Student: The target is a DUF2185 domain-containing protein from Gammaproteobacteria, with this sequence: MNKNVFDISEDTVVVTSTYIVKEKMPILYVMHEFDEVEGVIWQFHSGNNDYETDKILLVSLKNILNIDTTISDVSNLPVGFIARRKFIGDEWVFCQE

The starting minibinder is: MTYEEKIKVAKKLREILEILLEEADGDDKAVKATIRQIDRLLDKAENNRGIDPEYFMIKLARLKLRIKKLQKRFNVYFPIN

Modelled complex:
């Protein structure tokens, strides 16, 4: 069982892509954003510069934690920021979106 | 797709949103909010206000998805790539 250090429920819906879930690409790009229509959203992406609408998936945070426990290091990313890393286990670099 | 082509896609999405807003007699909060979002996105992209390119592409993809859903709700169908 992967411990949830995020301040939201592990059942919270988050955004990811088929590249993460189906193709098992590493999670290298994370967004913590406010959307006026959808509210506060976490997004987990491969950083592969291929972001098409038909690749979008909605999953639980629990699913993301089961894929890669090292994303827990991004849990303090403020709303309005993105985070990048070069590979799994690397340090996250935070910057404004 | 080039940066300029993505800007053109965003502008086409805005045109579709205006049509949807007219179908709603000017009174749909999701459509209005989405217009504001695309206007802010275009302003950042065209005025070079430091928008992250991956952020722009991800937001555009999600806005396309939302607009496809909105089209279904209003029974209006314009092509979106």

Tutor: Every structure and binding outcome we discuss is computed rather than measured.

Student: If we make A61V in the binder, do we lose affinity?

Tutor: No, we are predicted to gain it. Ala61, in helix 3, touches the target's Glu52 and makes a backbone hydrogen bond to Thr53. Valine nestles against both and also reaches Tyr51 and Ile56, so its extra methyl groups probably fill space that alanine leaves empty. This design becomes our template, the one that new swaps are made on and compared with.

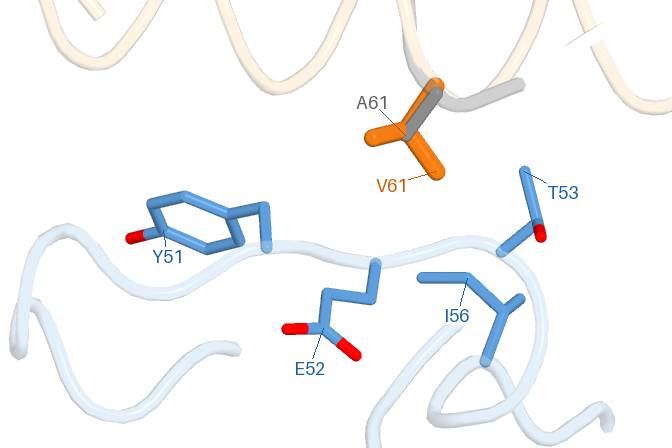
A61V, with the old side chain in gray, the new one in orange and target residues Tyr51, Glu52, Thr53 and Ile56 in blue. The close-ups each come from a single predicted structure, whose polar contacts are dashed; only those that persist from model to model count as bonds in the text.

Student: Does a K44Y variant bind better or worse than the template?

Tutor: Neither, it is predicted to be about the same. Lys44, in helix 2, hydrogen-bonds to the backbone of target Glu97, while tyrosine finds no lasting partner. The binder's Lys59 picks up a salt bridge to Glu97, which may compensate. We keep the lysine.

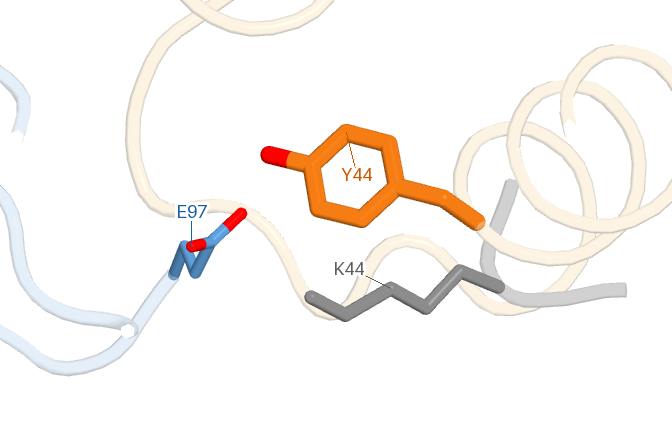
K44Y beside target Glu97.

Student: Does Y55W make this a weaker binder?

Tutor: Not weaker, just equivalent in the model. Tyr55, in helix 3, rests against target Met31 and Glu97, hydrogen-bonds to Glu97, and bonds through its backbone to Tyr29. Tryptophan keeps all but the Tyr29 bond, so one aromatic ring seems to serve as well as another. The template stands.

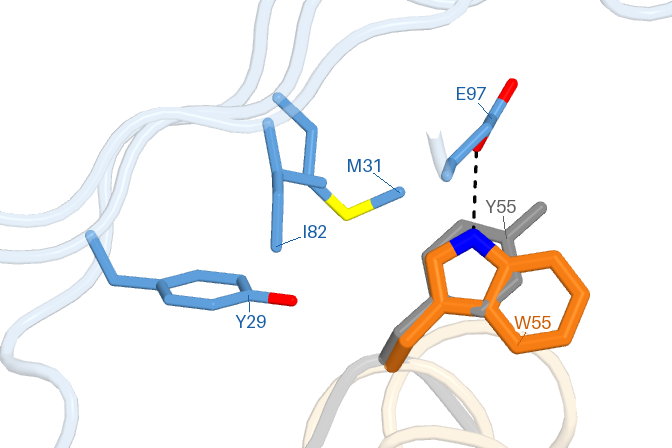
Y55W with target Tyr29, Met31, Ile82 and Glu97.

Student: What do Y55I and K64A together do to binding?

Tutor: Nothing notable; computed binding holds steady. Ile55 gives up tyrosine's hydrogen bonds but stays against target Met31 and Glu97 and adds Ile82. Further along helix 3, Lys64 leans on target Thr53, which alanine hardly reaches. The binder's Met1 and Lys6 also make new contacts, so gains could be masking losses. Still, position 55 apparently can do without a ring. Neither swap is kept.

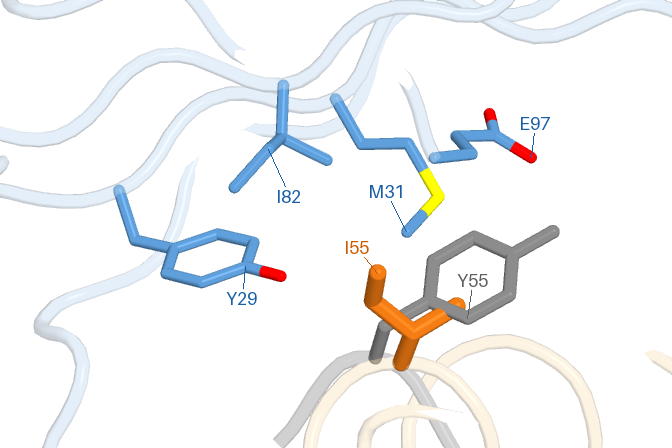
Y55I with target Tyr29, Met31, Ile82 and Glu97.

Student: If we make I58G, does affinity suffer?

Tutor: Yes, predicted affinity falls sharply. Ile58, in helix 3, sits among target Tyr29, Met31, His45 and Tyr51. Glycine offers only a backbone hydrogen bond to Gln43, and the binder's Val61 slips away from target Glu52 and Thr53. The likely cause is an emptied, largely hydrophobic pocket, and glycine may loosen the helix too. Ile58 stays.

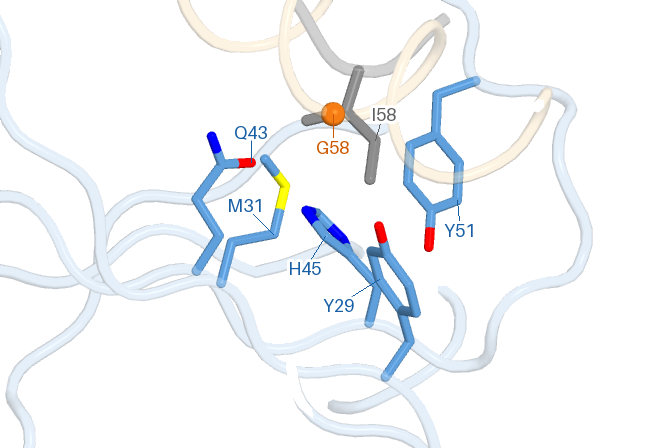
I58G among target Tyr29, Met31, Gln43, His45 and Tyr51.

Student: Suppose I order E54K with L65I. Is that better or worse?

Tutor: Neither; the prediction is about level, so we leave the template alone. Both sit in helix 3. Glu54 forms a salt bridge with target Arg84 and hydrogen bonds with Asn49 and Tyr51. Lysine loses these but stays against Tyr29 and bonds to the backbone of Ser46 and Asn48, which perhaps offsets the charge reversal. Ile65 covers target Thr53 and Ile56 just as leucine does.

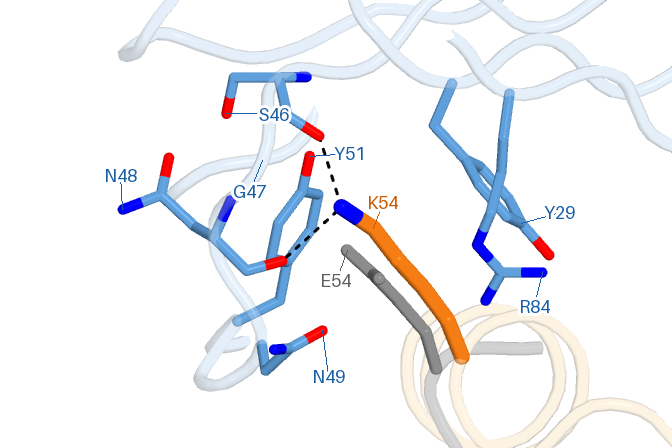
E54K with target Tyr29, Ser46, Asn48, Asn49, Tyr51 and Arg84.

Student: Can you tell me whether R40I weakens the binder?

Tutor: It is predicted to be no weaker, simply equivalent. Arg40, in helix 2, pairs with target Glu36, and isoleucine makes no stable contact. The binder's Arg36 also pairs with that glutamate, which may make Arg40 dispensable. With nothing gained, the arginine remains.

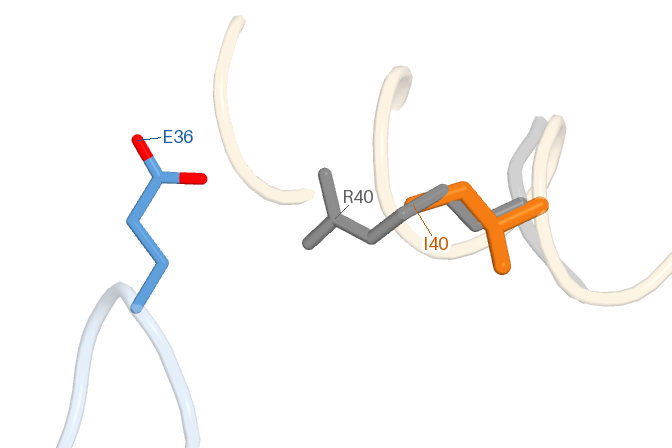
R40I near target Glu36.

Student: What is the effect of D52L plus I58Q?

Tutor: They greatly weaken modelled binding, and we take neither. Asp52, in the loop before helix 3, has a hydrogen bond to target Tyr29 and a salt bridge to Arg84; leucine has neither. Gln58 hydrogen-bonds to target His45 and Tyr51 and still touches Met31, but loses Tyr29. A polar amide may suit that pocket poorly, though either swap could be responsible.

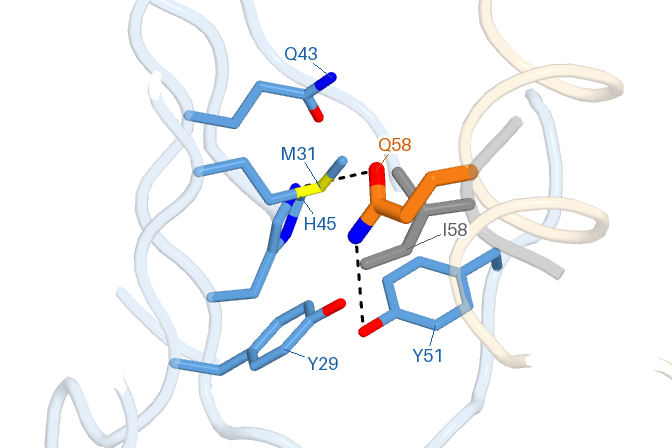
I58Q among target Tyr29, Met31, Gln43, His45 and Tyr51.

Student: If we combine Y55W with M57Q, do we lose affinity?

Tutor: No, predicted affinity is kept. Trp55 reproduces tyrosine's contacts with target Tyr29, Met31 and Glu97. Met57, in helix 3, lies against target Tyr51, and glutamine does too while adding a hydrogen bond to its backbone. Position 57 thus seems to tolerate a polar group, but the template doesn't change.

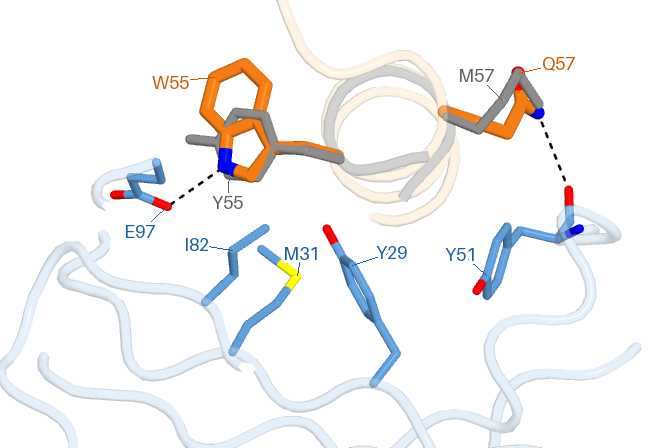
Y55W and M57Q with target Tyr29, Met31, Tyr51, Ile82 and Glu97.

Student: Would a variant with A33Q and I58S bind better or worse?

Tutor: Worse; computed binding drops a long way. In helix 2, Ala33 touches target Glu36, whereas glutamine touches Val37. Ser58 hydrogen-bonds to target Gln43 and still meets Met31 and Tyr51, but lets go of Tyr29 and His45. Given the glycine result, I suspect an underfilled pocket, although Gln33 may contribute. Both are set aside.

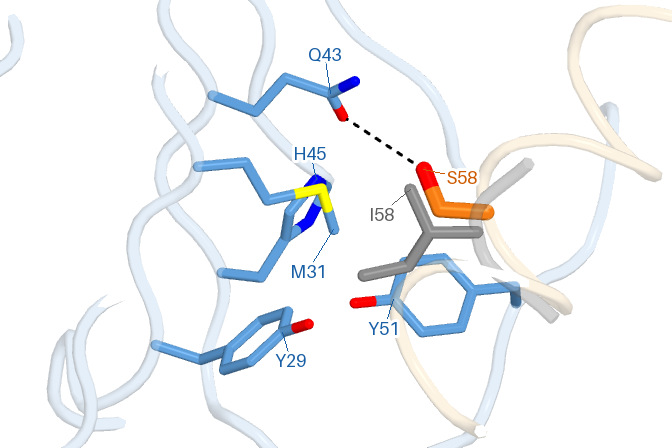
I58S among target Tyr29, Met31, Gln43, His45 and Tyr51.

Student: I wonder whether K59Q with R66N makes a weaker binder.

Tutor: Yes, the model gives a weaker binder. Both swaps remove positive charge from helix 3. Lys59's salt bridge to target Glu33 becomes a hydrogen bond. Arg66 pairs with target Asp35 and Glu38 and lies against Val37, while the short asparagine merely grazes Val37. This acidic stretch plausibly prefers basic partners, though we can't divide the blame. The template keeps both charges.

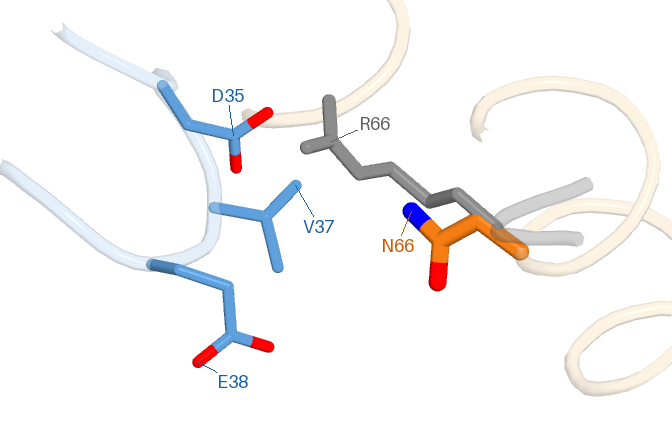
R66N with target Asp35, Val37 and Glu38.

Student: What does Y55R do to binding?

Tutor: It weakens predicted binding severely, so Tyr55 stays. Arginine still lies against target Met31 and Glu97 and even forms a salt bridge with Glu97. It loses the backbone bond to Tyr29, but so do Ile55 and, in one model, Trp55 without harm. The contacts alone don't explain the drop. My inference is that the surface around Met31 wants hydrophobic cover rather than a charge.

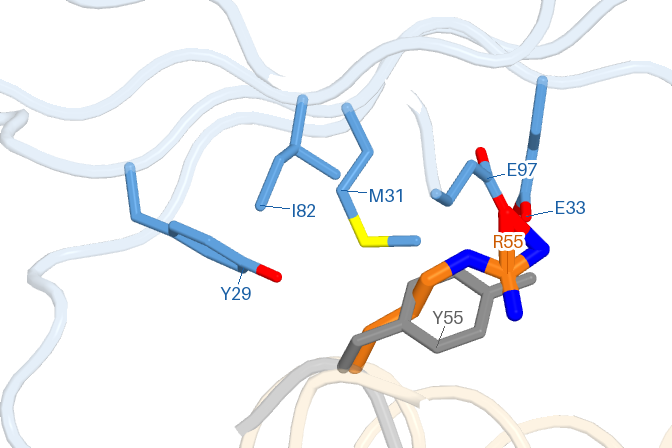
Y55R with target Tyr29, Met31, Glu33, Ile82 and Glu97.

Student: Do R36L and D52L together cost us affinity?

Tutor: Yes, a great deal of it by prediction, and neither is adopted. Arg36 in helix 2 loses its salt bridge to target Glu36, Asp52 loses its links to target Tyr29 and Arg84, and neither leucine settles against the target. Both designs containing D52L fare badly, which suggests the aspartate matters, but each has another swap that could be the cause.

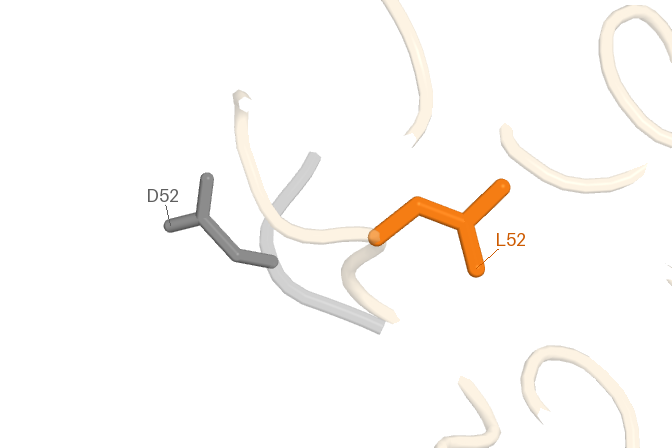
D52L, with the old binder laid onto the new pose and no target residue close enough to be drawn.

Student: Is R66K better or worse than the template?

Tutor: Worse; modelled binding drops. Lysine keeps the salt bridge to target Asp35 but loses arginine's contacts with Val37 and Glu38. Charge alone seems insufficient, and arginine's longer reach and broad, flat tip probably fit this spot better. We hold on to Arg66.

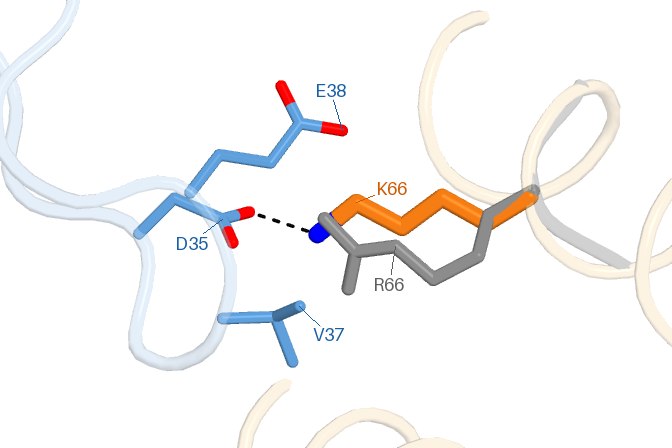
R66K with target Asp35, Val37 and Glu38.

Student: And does A33M leave us with a weaker binder?

Tutor: Yes, it is predicted to be weaker. Methionine keeps alanine's contact with target Glu36 and adds Val37, so the contacts give no clear reason. A bulky residue might crowd that target loop, which would also fit the poor showing of the design with Gln33. Alanine stays.

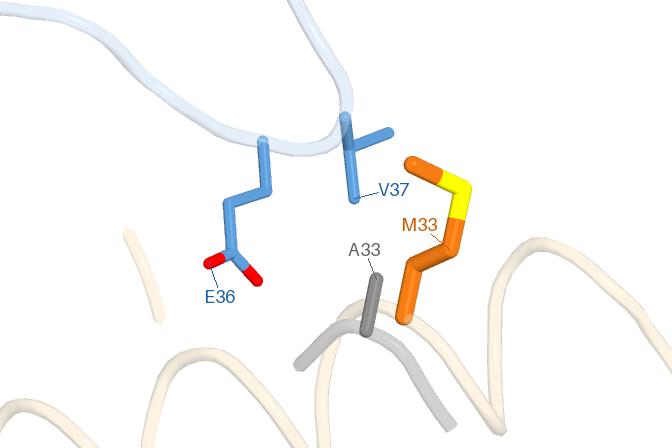
A33M beside target Glu36 and Val37.

Student: What do A30V and R62L do to binding?

Tutor: They strengthen it in the prediction, and the pair becomes the new template. In helix 2, Ala30 only brushes target Val37, while valine sits firmly against it. In helix 3, Arg62 touches target Val15 and pairs with Glu38; leucine trades these for Ile56. The binder's Tyr55 also gains target Glu33 and Ile82, although Arg66 loses Glu38. Added hydrophobic contact seems to outweigh the lost salt bridges, but neither swap can be credited alone.

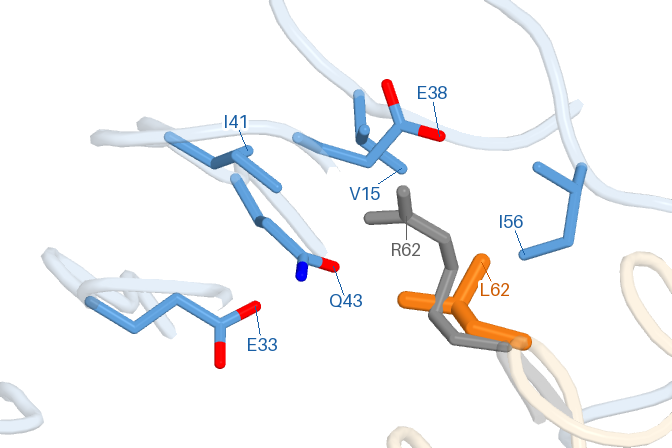
R62L with target Val15, Glu33, Glu38, Ile41, Gln43 and Ile56.

Student: If we make D27K and Q37M on that template, do we lose affinity?

Tutor: No, it is expected to hold. Position 27, in a binder loop, has no lasting target contact with either charge. Gln37, in helix 2, hydrogen-bonds to target Asp35, which methionine scarcely touches, so that bond appears to add little. Neither swap is carried forward.

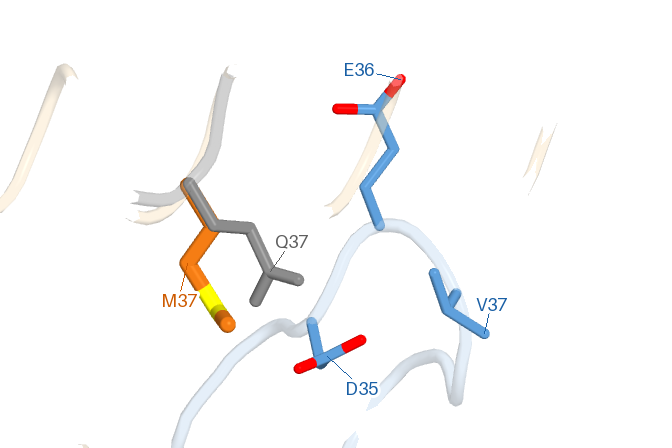
Q37M near target Asp35, Glu36 and Val37.

Student: Does a variant with A10G and L65I bind better or worse?

Tutor: Neither, the two designs are predicted to be about equal. Position 10, in helix 1, doesn't engage the target as alanine or glycine. Ile65 again matches leucine against target Thr53 and Ile56, suggesting that either shape will do. The template stays as it is.

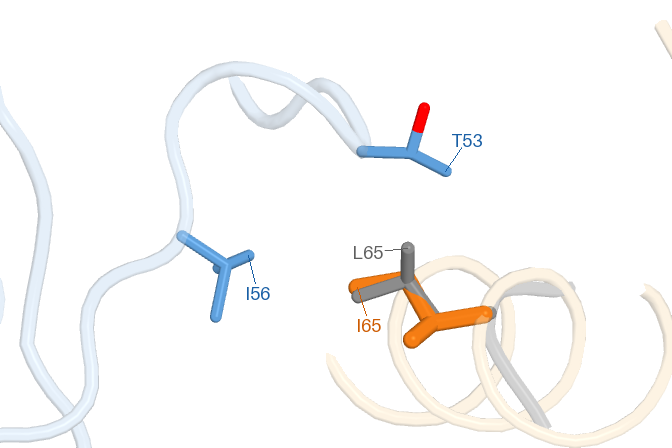
L65I against target Thr53 and Ile56.

Student: Which design is best overall, then?

Tutor: The one carrying A30V, A61V and R62L. It is predicted to bind far better than the start, and its interface is modelled with confidence. Its sequence is: MTYEEKIKVAKKLREILEILLEEADGDDKVVKATIRQIDRLLDKAENNRGIDPEYFMIKLVLLKLRIKKLQKRFNVYFPIN

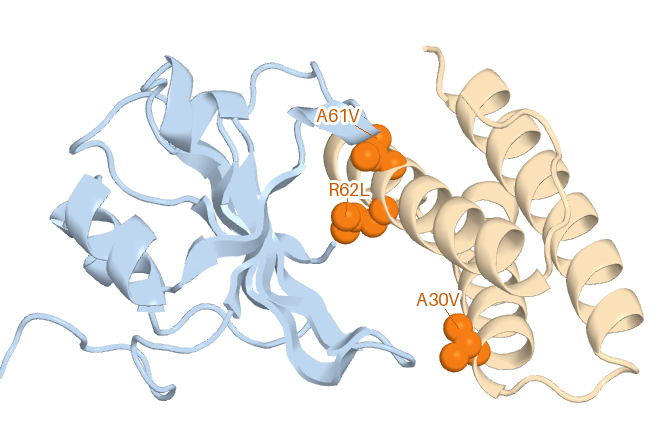
The whole final complex, with the target in pale blue, the binder in pale orange and the side chains that differ from the start as orange spheres.

Student: So what does this target want from a binder?

Tutor: The predictions favor a hydrophobic face on helix 3. It centers on Ile58, among target Tyr29, Met31, His45 and Tyr51, with an aromatic or aliphatic residue at 55 over target Met31. Valine at 61, and leucine or isoleucine at 65, cover target Thr53 and Ile56. Leu62 and Val30 are favored as a pair, against target Ile56 and Val37 respectively.

Around that face, they favor arginine at 66, facing target Asp35 and Val37, and a small residue at 33. On evidence from paired swaps only, they also favor keeping Asp52 by target Arg84, Lys59 by target Glu33 and Arg36 by target Glu36.

They argue against tiny or polar residues at 58, arginine at 55, bulk at 33 and shorter side chains at 66. An added salt bridge or hydrogen bond does not appear to make up for lost hydrophobic fit at the center.